# Substitutions in a minibinder against a Variovorax DUF4329 protein

Target, a DUF4329 domain-containing protein from Variovorax: MASPTFAPPPFPEPDQPFDTPEEAARAALQALLVQSIGNRNEFGGVICKFNNKFHVAPYFVGERNSVSPGLRLRNKGCMPVGAEAVAVAYFHTHPNVMGAGMTMQPDVFSDEDIGVANGSEVDAYIGSVSGLFLKFERSTQKTYIAGECLRNADTGPVPDWKKIKRKLNLKYEFLSPSAPEKAVVKPKPRVPDRKGPTMAPLR

Starting binder, 70 residues: EQPLSDPILDEAERLIFALAEAKNKGDKAGQAEVRRKIREFIAREAARLGISPDELRRRIKRTFEFDRVR

Here is the predicted structure of the unmutated complex.
């Protein structure tokens, strides 16, 4: 049976709104990842908040192992979205596997990636050659699986983040739609059913 | 080295985004037109500054690519 062929969706226009930054990042990365893997260059750009929605600024094409996503441009790259838009994240692709002159693990944020996120006061997203979709959340300084894998090839199944996490022994948690709710700790059922304080401690 | 003036940086930024948008759309004619505008801008402003076109290109690149990620 032939597998269905994947045609990447078009890259979002700057006026296309998304409800969450993850949806914006996913749309941007899915539009670019197969091409990025094919030409072996990193692609990157900026995600902006505008009118209570999220938007993607135009992307840039980088090199084998780096890209400038545009955070040094006016308004941290958000001018094409709007003068009042606020940069909330950047994204880029990691299209290369380790080996053959590549020393960076593609399924992690590098120290440089984290440094730029912290220095620019934004979160970061990557789409990797494995299809992992990751978020570095600056507020917690943690990396999460940001959603289901991206398609990373023209044919074949969508990668499975659980299999990749297990194979590579990655420790990422899946990003929750809300902050982890404090679980109601089931108290031990201590029914101090019968004592007043009169029973001083026997010890 | 002296910082580039705001008018130069504003125009460079406009051209950077114009090229990116043409590339994002696969518009080859638009890319060629923007590259022509970049060459004209670089030649004009480098002459005014008394530096080579390549030196001005390097200064602009340095200004806007300090956020390089891996």
């Amino acid at each position: 049976m032939a597998s269905p062929t994947f045609a990447p969706p078009p890259f979002p226009e700057p006026d296309q709104p998304f409800d969450t930054p993850e949806e914006a990042a996913r749309a941007a990365l899915q539009a670019l990842l197969v091409q990025s893997i094919g030409n072996r260059n990193e692609f990157g750009g900026v995600i902006c908040k505008f009118n209570n929605k999220f938007h993607v600024a135009p992307y840039f094409v980088g090199e084998r192992n780096s890209v400038s996503p545009g955070l040094r441009l006016r308004n941290k790259g958000c001018m094409p979205v709007g003068a009042e838009a606020v940069a909330v994240a950047y994204f880029h692709t990691h299209p290369n596997v380790m080996g053959a002159g590549m020393t960076m693990q593609p399924d992690v944020f590098s120290d440089e990636d984290i440094g730029v996120a912290n220095g620019s006061e934004v979160d970061a997203y990557i789409g990797s050659v494995s299809g992992l979709f990751l978020k570095f959340e600056r507020s917690t300084q943690k990396t999460y699986i940001a959603g289901e894998c991206l398609r990373n090839a023209d044919t074949g199944p969508v990668p499975d983040w659980k299999k990749i996490k297990r194979k590579l022994n990655l420790k990422y948690e899946f990003l929750s739609p809300s902050a982890p709710e404090k679980a109601v700790v089931k108290p031990k059922p201590r029914v101090p059913d019968r004592k007043g304080p009169t029973m001083a401690p026997l010890r | 080295e002296q910082p580039l003036s705001d008018p130069i940086l504003d125009e460079a930024e406009r051209l950077i985004f114009a090229l990116a948008e043409a590339k994002n759309k696969g518009d080859k004619a638009g890319q060629a037109e923007v590259r022509r505008k970049i060459r004209e801008f670089i030649a004009r402003e480098a002459a005014r500054l008394g530096i080579s076109p390549d030196e001005l290109r390097r200064r602009i690149k340095r200004t806007f690519e300090f956020d390089r990620v891996r």

The binder's first helix lies across target loops carrying Pro58, Tyr59, Phe60, Leu73 and Arg74. Its third helix and tail follow the target loop from Ser66 to Leu73 and reach Tyr90, His92, His94 and Asp113.

All structures and binding outcomes here come from computational prediction, not from measurement. Each trial alters the incumbent, the best design so far, and is compared with it.

## 1. Glu13 to Trp

Problem: What happens when the binder's first helix takes Glu13 to Trp?

Solution: Computed binding goes down sharply, and the starting design stays. Glu13 touches target Leu73 and Arg74, making both a salt bridge to the arginine and a hydrogen bond to its backbone. The variant cannot be placed reliably, so crowding by the large indole ring is only an inference.

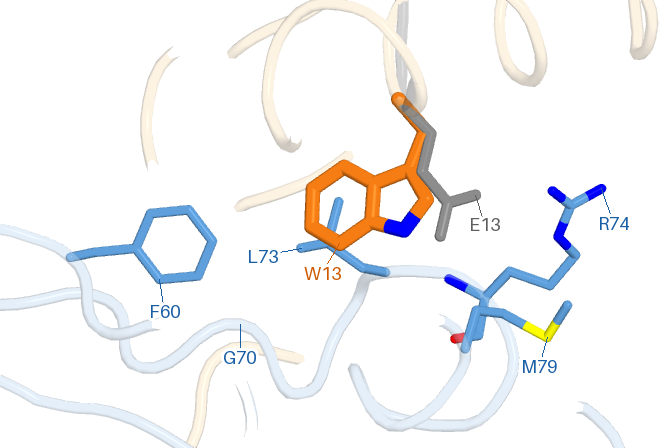
Glu13 to Trp, overlaid on the incumbent's pose, with the old side chain gray, the new one orange, and target residues including Leu73 and Arg74 blue. The close-ups each come from a single predicted structure, whose polar contacts are dashed; a bond that most other predictions lack is treated as absent in the text.

## 2. Arg70 to Gln

Problem: How does Arg70 to Gln, at the tip of the binder's tail, fare?

Solution: Predicted affinity holds steady, and arginine stays. Both residues hydrogen-bond to target His94 and Asp113 through their backbone, which may explain the tolerance. In a shifted pose, glutamine keeps contact with target Glu112 and adds Met104.

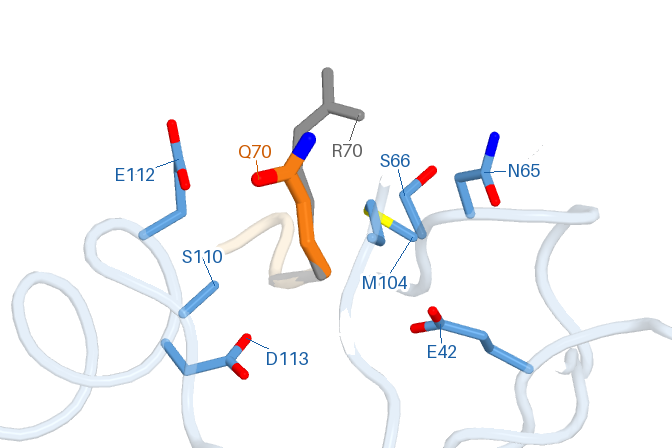
Arg70 to Gln near target Met104, Glu112 and Asp113.

## 3. Glu13 to Ser

Problem: What follows from Glu13 to Ser in the binder's first helix?

Solution: The substitution is predicted to boost binding greatly, giving a new incumbent. Serine gives up the salt bridge but still touches target Leu73 and Arg74, keeps the hydrogen bond to the Arg74 backbone, and adds Met79. The pose shifts, bringing binder Asp6 and Leu9 against target Arg74, though binder Glu21 now approaches the like-charged target Glu13. A small polar residue probably lets the helix settle more snugly.

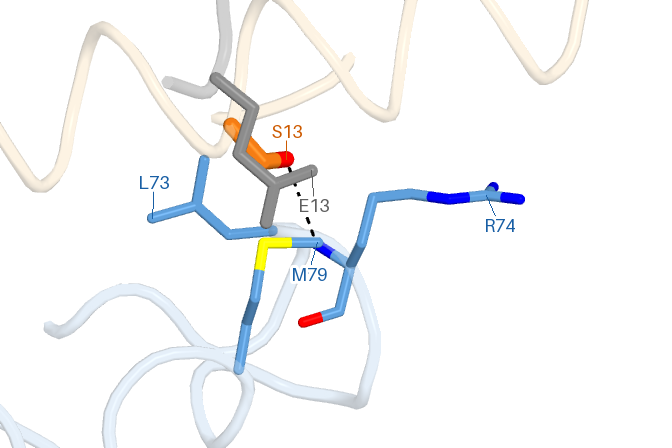
Glu13 to Ser beside target Leu73, Arg74 and Met79.

## 4. Asn24 to Val

Problem: Late in the binder's first helix, what does Asn24 to Val do?

Solution: It is expected to reduce affinity and is set aside. Both residues rest against target Tyr59, but valine has no polar side chain to replace asparagine's hydrogen bond to that residue's backbone. The binder also shifts, and its Asp6 and Leu9 leave target Arg74.

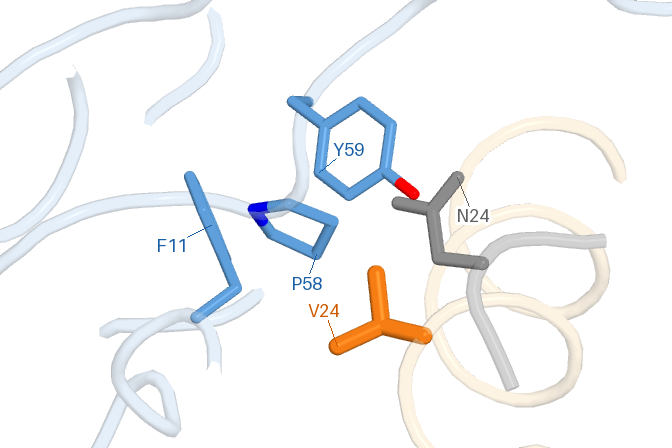
Asn24 to Val beside target Pro58 and Tyr59.

## 5. Ala20 to Leu

Problem: Ala20 to Leu enlarges a side chain in the binder's first helix. How does binding respond?

Solution: Computed binding goes down, so alanine remains. Alanine sits against target Phe60, while leucine also reaches Pro58 and Tyr59. The pose moves, suggesting that the extra bulk displaces the helix despite the added contacts.

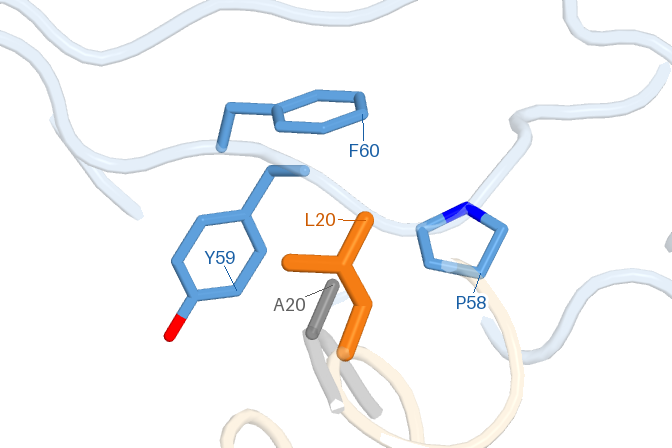
Ala20 to Leu beside target Pro58, Tyr59 and Phe60.

## 6. Asp67 to Asn

Problem: What comes of Asp67 to Asn, which removes a charge from the binder's tail?

Solution: Expected affinity barely moves, and aspartate stays. Aspartate hydrogen-bonds to target Ser68 and the backbone of Gly70 and Leu71, whereas asparagine only touches target Val116. The contacts do not explain why this exchange costs so little.

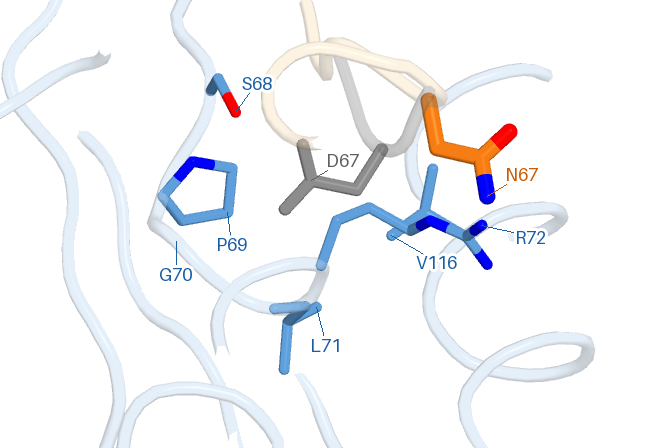
Asp67 to Asn with target Ser68, Gly70, Leu71 and Val116.

## 7. Asn24 to Tyr

Problem: What is the effect of Asn24 to Tyr in the binder's first helix?

Solution: This is predicted to diminish binding greatly and is dropped. The ring touches target Phe11 as well as Tyr59, but the hydrogen bond to the Tyr59 backbone disappears. Binder Leu9 and Ser13 also lose contact with target Arg74 and Met79, respectively.

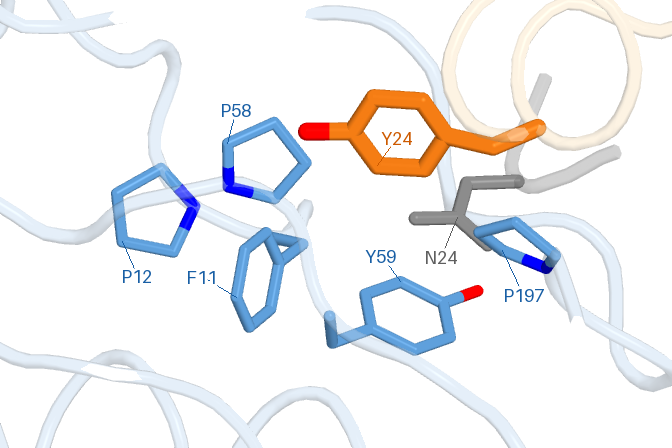
Asn24 to Tyr near target Phe11 and Tyr59.

## 8. Asn24 to Phe

Problem: How does Asn24 to Phe fare at the same binder position?

Solution: Computed binding goes down steeply, leaving the incumbent in place. Phenylalanine likewise meets target Phe11 and Tyr59 without the hydrogen bond. Aromatic packing seems a poor substitute for an amide positioned to reach the target's backbone.

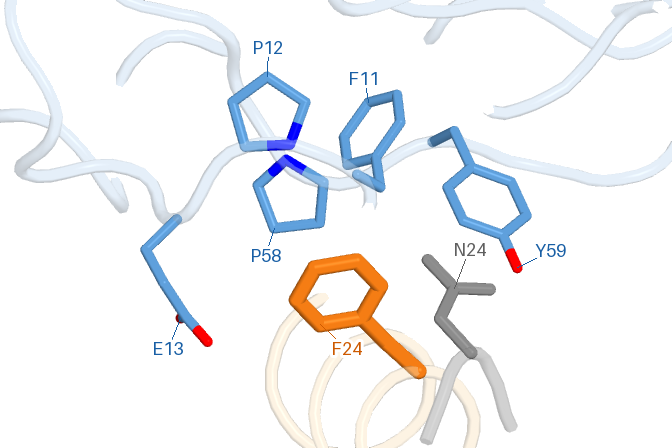
Asn24 to Phe near target Phe11 and Tyr59.

## 9. Arg14 to Lys

Problem: Arg14 to Lys swaps positive residues in the binder's first helix. What results?

Solution: Little change in affinity is predicted, and arginine is retained. Arginine only grazes target Met79, while lysine rests against it. Binder Ser13 loses its own contact with that methionine, so the changes may cancel.

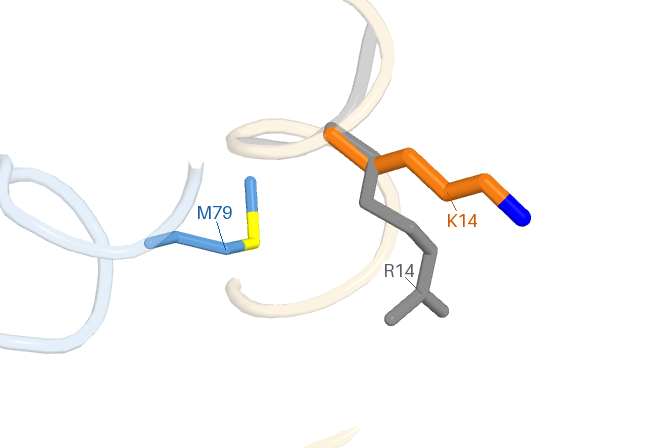
Arg14 to Lys beside target Met79.

## 10. Asn24 to Phe, Glu65 to Leu, Val69 to Tyr

Problem: What happens with Asn24 to Phe in the binder's first helix, Glu65 to Leu in its third, and Val69 to Tyr in its tail?

Solution: Together they are expected to reduce affinity severely, and none is kept. In the incumbent, Glu65 just brushes target Ser68, while Val69 nestles among target Val67, Tyr90, His92, Asp113 and Val116. Tyrosine might overfill that space, but the variant has no dependable pose, and Asn24 to Phe is already costly alone.

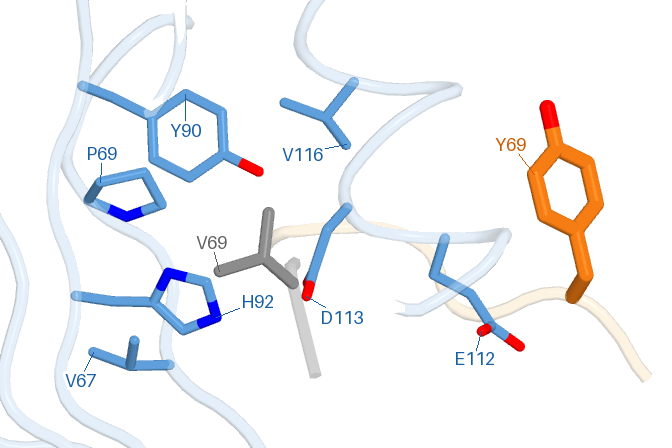
Val69 to Tyr, overlaid on the incumbent's pose, among target Val67, Tyr90, His92 and Val116.

## 11. Thr63 to Ile

Problem: In the binder's third helix, what does Thr63 to Ile do?

Solution: It is expected to enhance affinity, and the variant becomes the incumbent. Both residues merely skim target Arg72, so the contacts offer no explanation. Isoleucine generally suits helices better than threonine does, which might contribute.

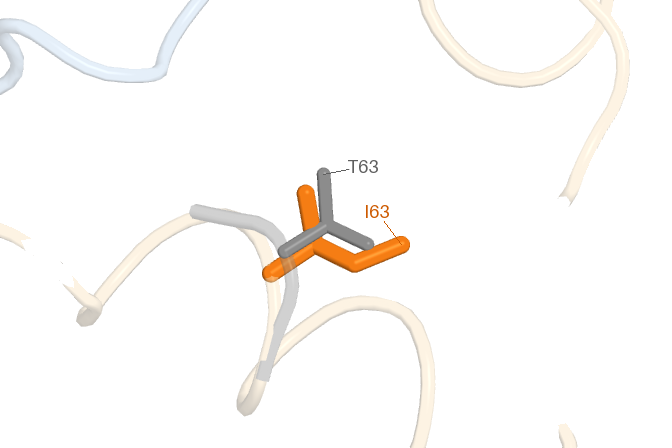
Thr63 to Ile, with no target residue near enough to draw.

## 12. Leu9 to Ile

Problem: How does Leu9 to Ile, early in the binder's first helix, affect binding?

Solution: Computed binding stays level, and leucine remains. Isoleucine lacks leucine's contact with target Arg74, while contacts rearrange around binder Phe64 and the tail. The Leu9 contact appears dispensable here.

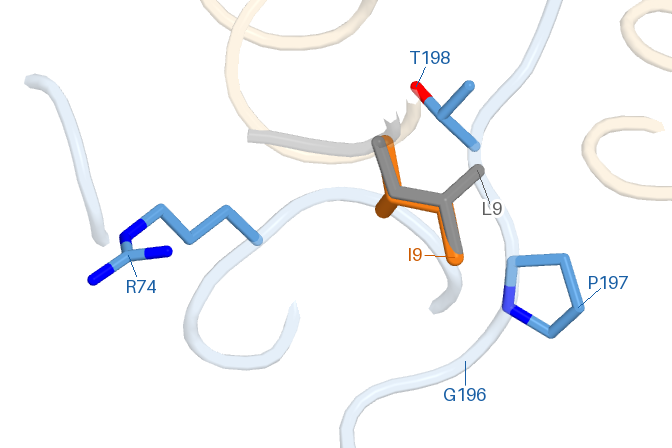
Leu9 to Ile near target Arg74 and Pro197.

## 13. Arg68 to Leu

Problem: What follows from Arg68 to Leu in the binder's tail?

Solution: Predicted affinity is about the same, so the incumbent stands. Arginine hydrogen-bonds to target Ser66 and touches Val67, whereas leucine finds no lasting partner. Either those contacts contribute little, or new ones, such as binder Phe64 against target Arg74, compensate.

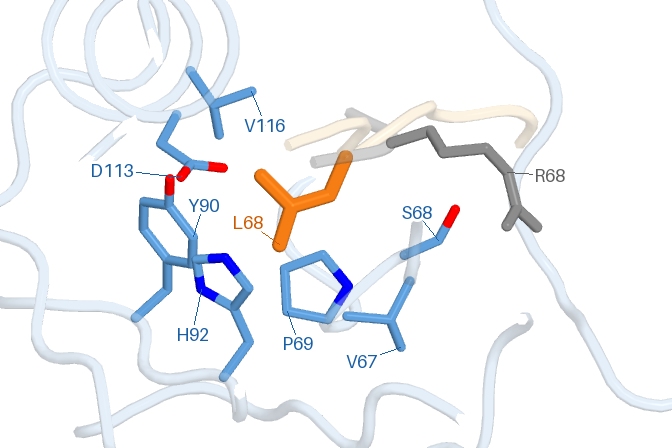
Arg68 to Leu near target Val67, Ser68 and Pro69.

## 14. Glu21 to Tyr, Ile63 to Val, Phe66 to Ala

Problem: What results from Glu21 to Tyr in the binder's first helix, with Ile63 to Val and Phe66 to Ala in its third?

Solution: Computed binding goes up, and all three are carried forward. Glu21 sits near target Glu13, where like charges should repel. Tyrosine hydrogen-bonds to that glutamate and keeps contact with target Pro58. Val63 still skims target Arg72 and Ala66 still rests on it, while binder Phe64 leaves it for target Phe60, Ser68 and Gly70. Relief of repulsion is plausible, but no substitution is tested alone, so none can take the credit.

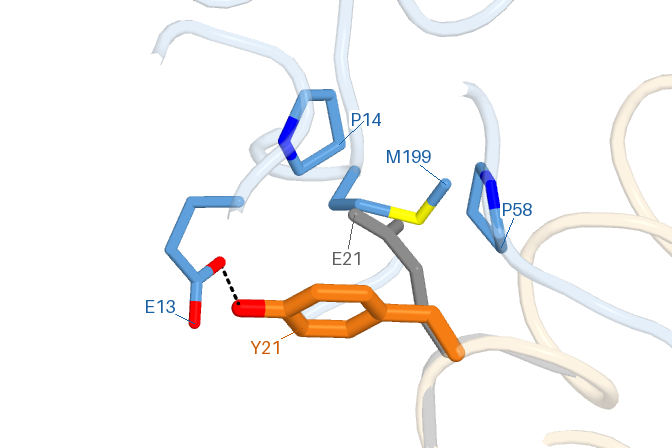
Glu21 to Tyr beside target Glu13, Pro14 and Pro58.

## 15. Arg70 to Gln

Problem: How does Arg70 to Gln fare in this incumbent's tail?

Solution: No appreciable change in affinity is expected, and arginine stays. Glutamine forfeits the salt bridge that arginine now makes with target Glu112. Its backbone still bonds to target His94 and Asp113, again suggesting that the charge is secondary.

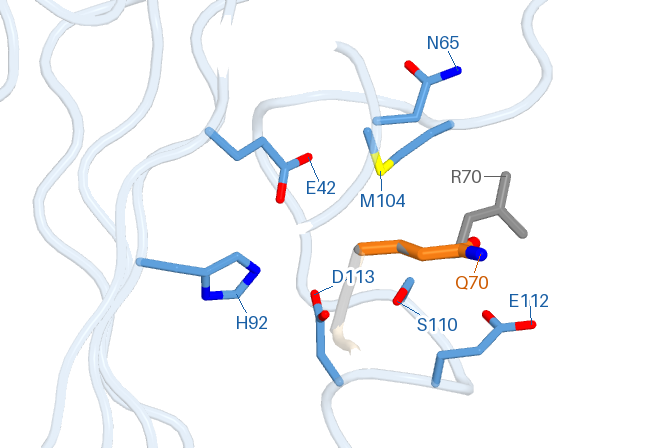
Arg70 to Gln with target Met104, Glu112 and Asp113.

## 16. Pro7 to Ala, Arg14 to Asp, Lys28 to Glu

Problem: What do Pro7 to Ala and Arg14 to Asp in the binder's first helix do alongside Lys28 to Glu in its second?

Solution: Computed binding is essentially unchanged, and the set is not adopted. Positions 7 and 28 make no persistent target contact before or after. Position 14 trades contact with target Met79 for a salt bridge to Arg74, while binder Asp6 loses its bridge to that arginine, possibly an even exchange.

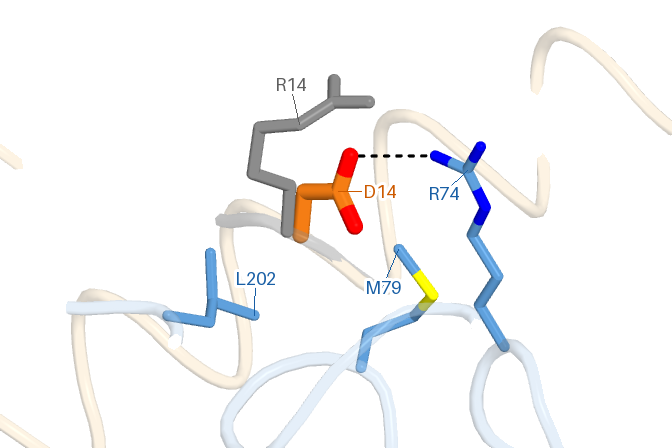
Arg14 to Asp near target Arg74 and Met79.

## 17. Asn24 to Phe

Problem: With binder Tyr21 now one helical turn away, what does Asn24 to Phe do?

Solution: The substitution is predicted to diminish binding, so asparagine remains. The ring touches target Phe11, Glu13 and Tyr59 but again loses the hydrogen bond to the Tyr59 backbone. Further along the helix, binder Asp6 and Leu9 release target Arg74.

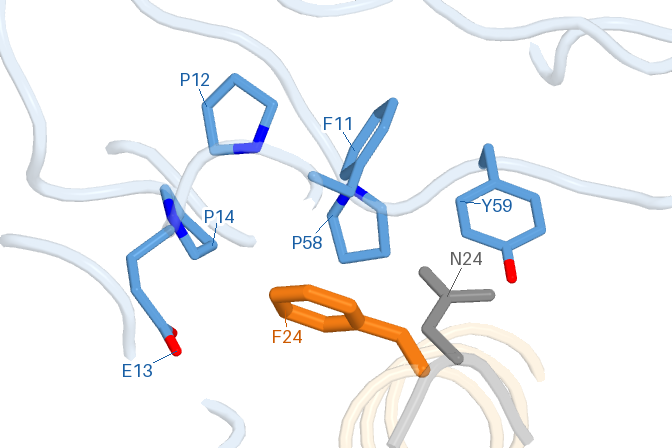
Asn24 to Phe among target Phe11, Glu13 and Tyr59.

## 18. Ser13 to Val

Problem: What is the effect of Ser13 to Val in the binder's first helix?

Solution: Valine is expected to reduce affinity, and serine is kept. Contact with target Leu73 and Met79 survives, but the packing against Arg74 and the hydrogen bond to its backbone are lost. Taken with glutamate and tryptophan, this suggests that the position needs both small size and a hydrogen-bonding group.

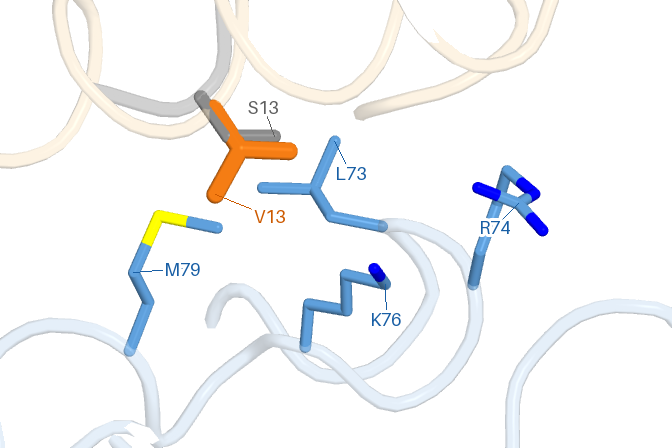
Ser13 to Val beside target Leu73, Arg74 and Met79.

## What this target wants from a binder

The best design comes from trial 14 and is predicted to bind far better than the start. Its net substitutions are Glu13 to Ser, Glu21 to Tyr, Thr63 to Val and Phe66 to Ala.

Final binder: EQPLSDPILDEASRLIFALAYAKNKGDKAGQAEVRRKIREFIAREAARLGISPDELRRRIKRVFEADRVR

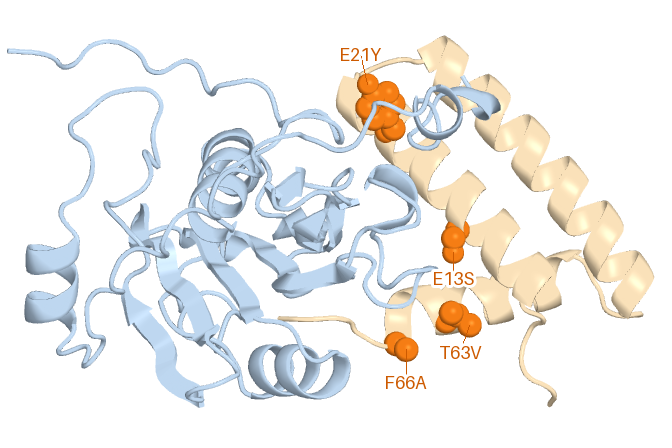
The final complex, with the target pale blue, the binder pale orange, and side chains that differ from the start as orange spheres.

Along the binder's first helix, the predictions favor compact polar residues that reach the target's backbone: Ser13 for target Arg74, and Asn24 for target Tyr59. Between them, a small Ala20 fits against target Phe60. Binder Ile16 and Phe17 cover the hydrophobic target residues Phe60 and Leu73, though neither is varied here. Acidic binder residues at 6 and 10 pair with target Arg74. A neutral hydrogen-bond donor at 21 appears to suit target Glu13, although the evidence comes only in combination with Val63 and Ala66.

At the binder's other end, Phe64 and Val69 supply hydrophobic packing, and the tail's backbone bonds to target Val67, His94 and Asp113. Binder positions 9, 14, 67, 68 and 70 tolerate the replacements tried. The predictions disfavor large or nonpolar residues at 13, added bulk at 20, and trading the hydrogen bond at 24 for hydrophobic or aromatic contact.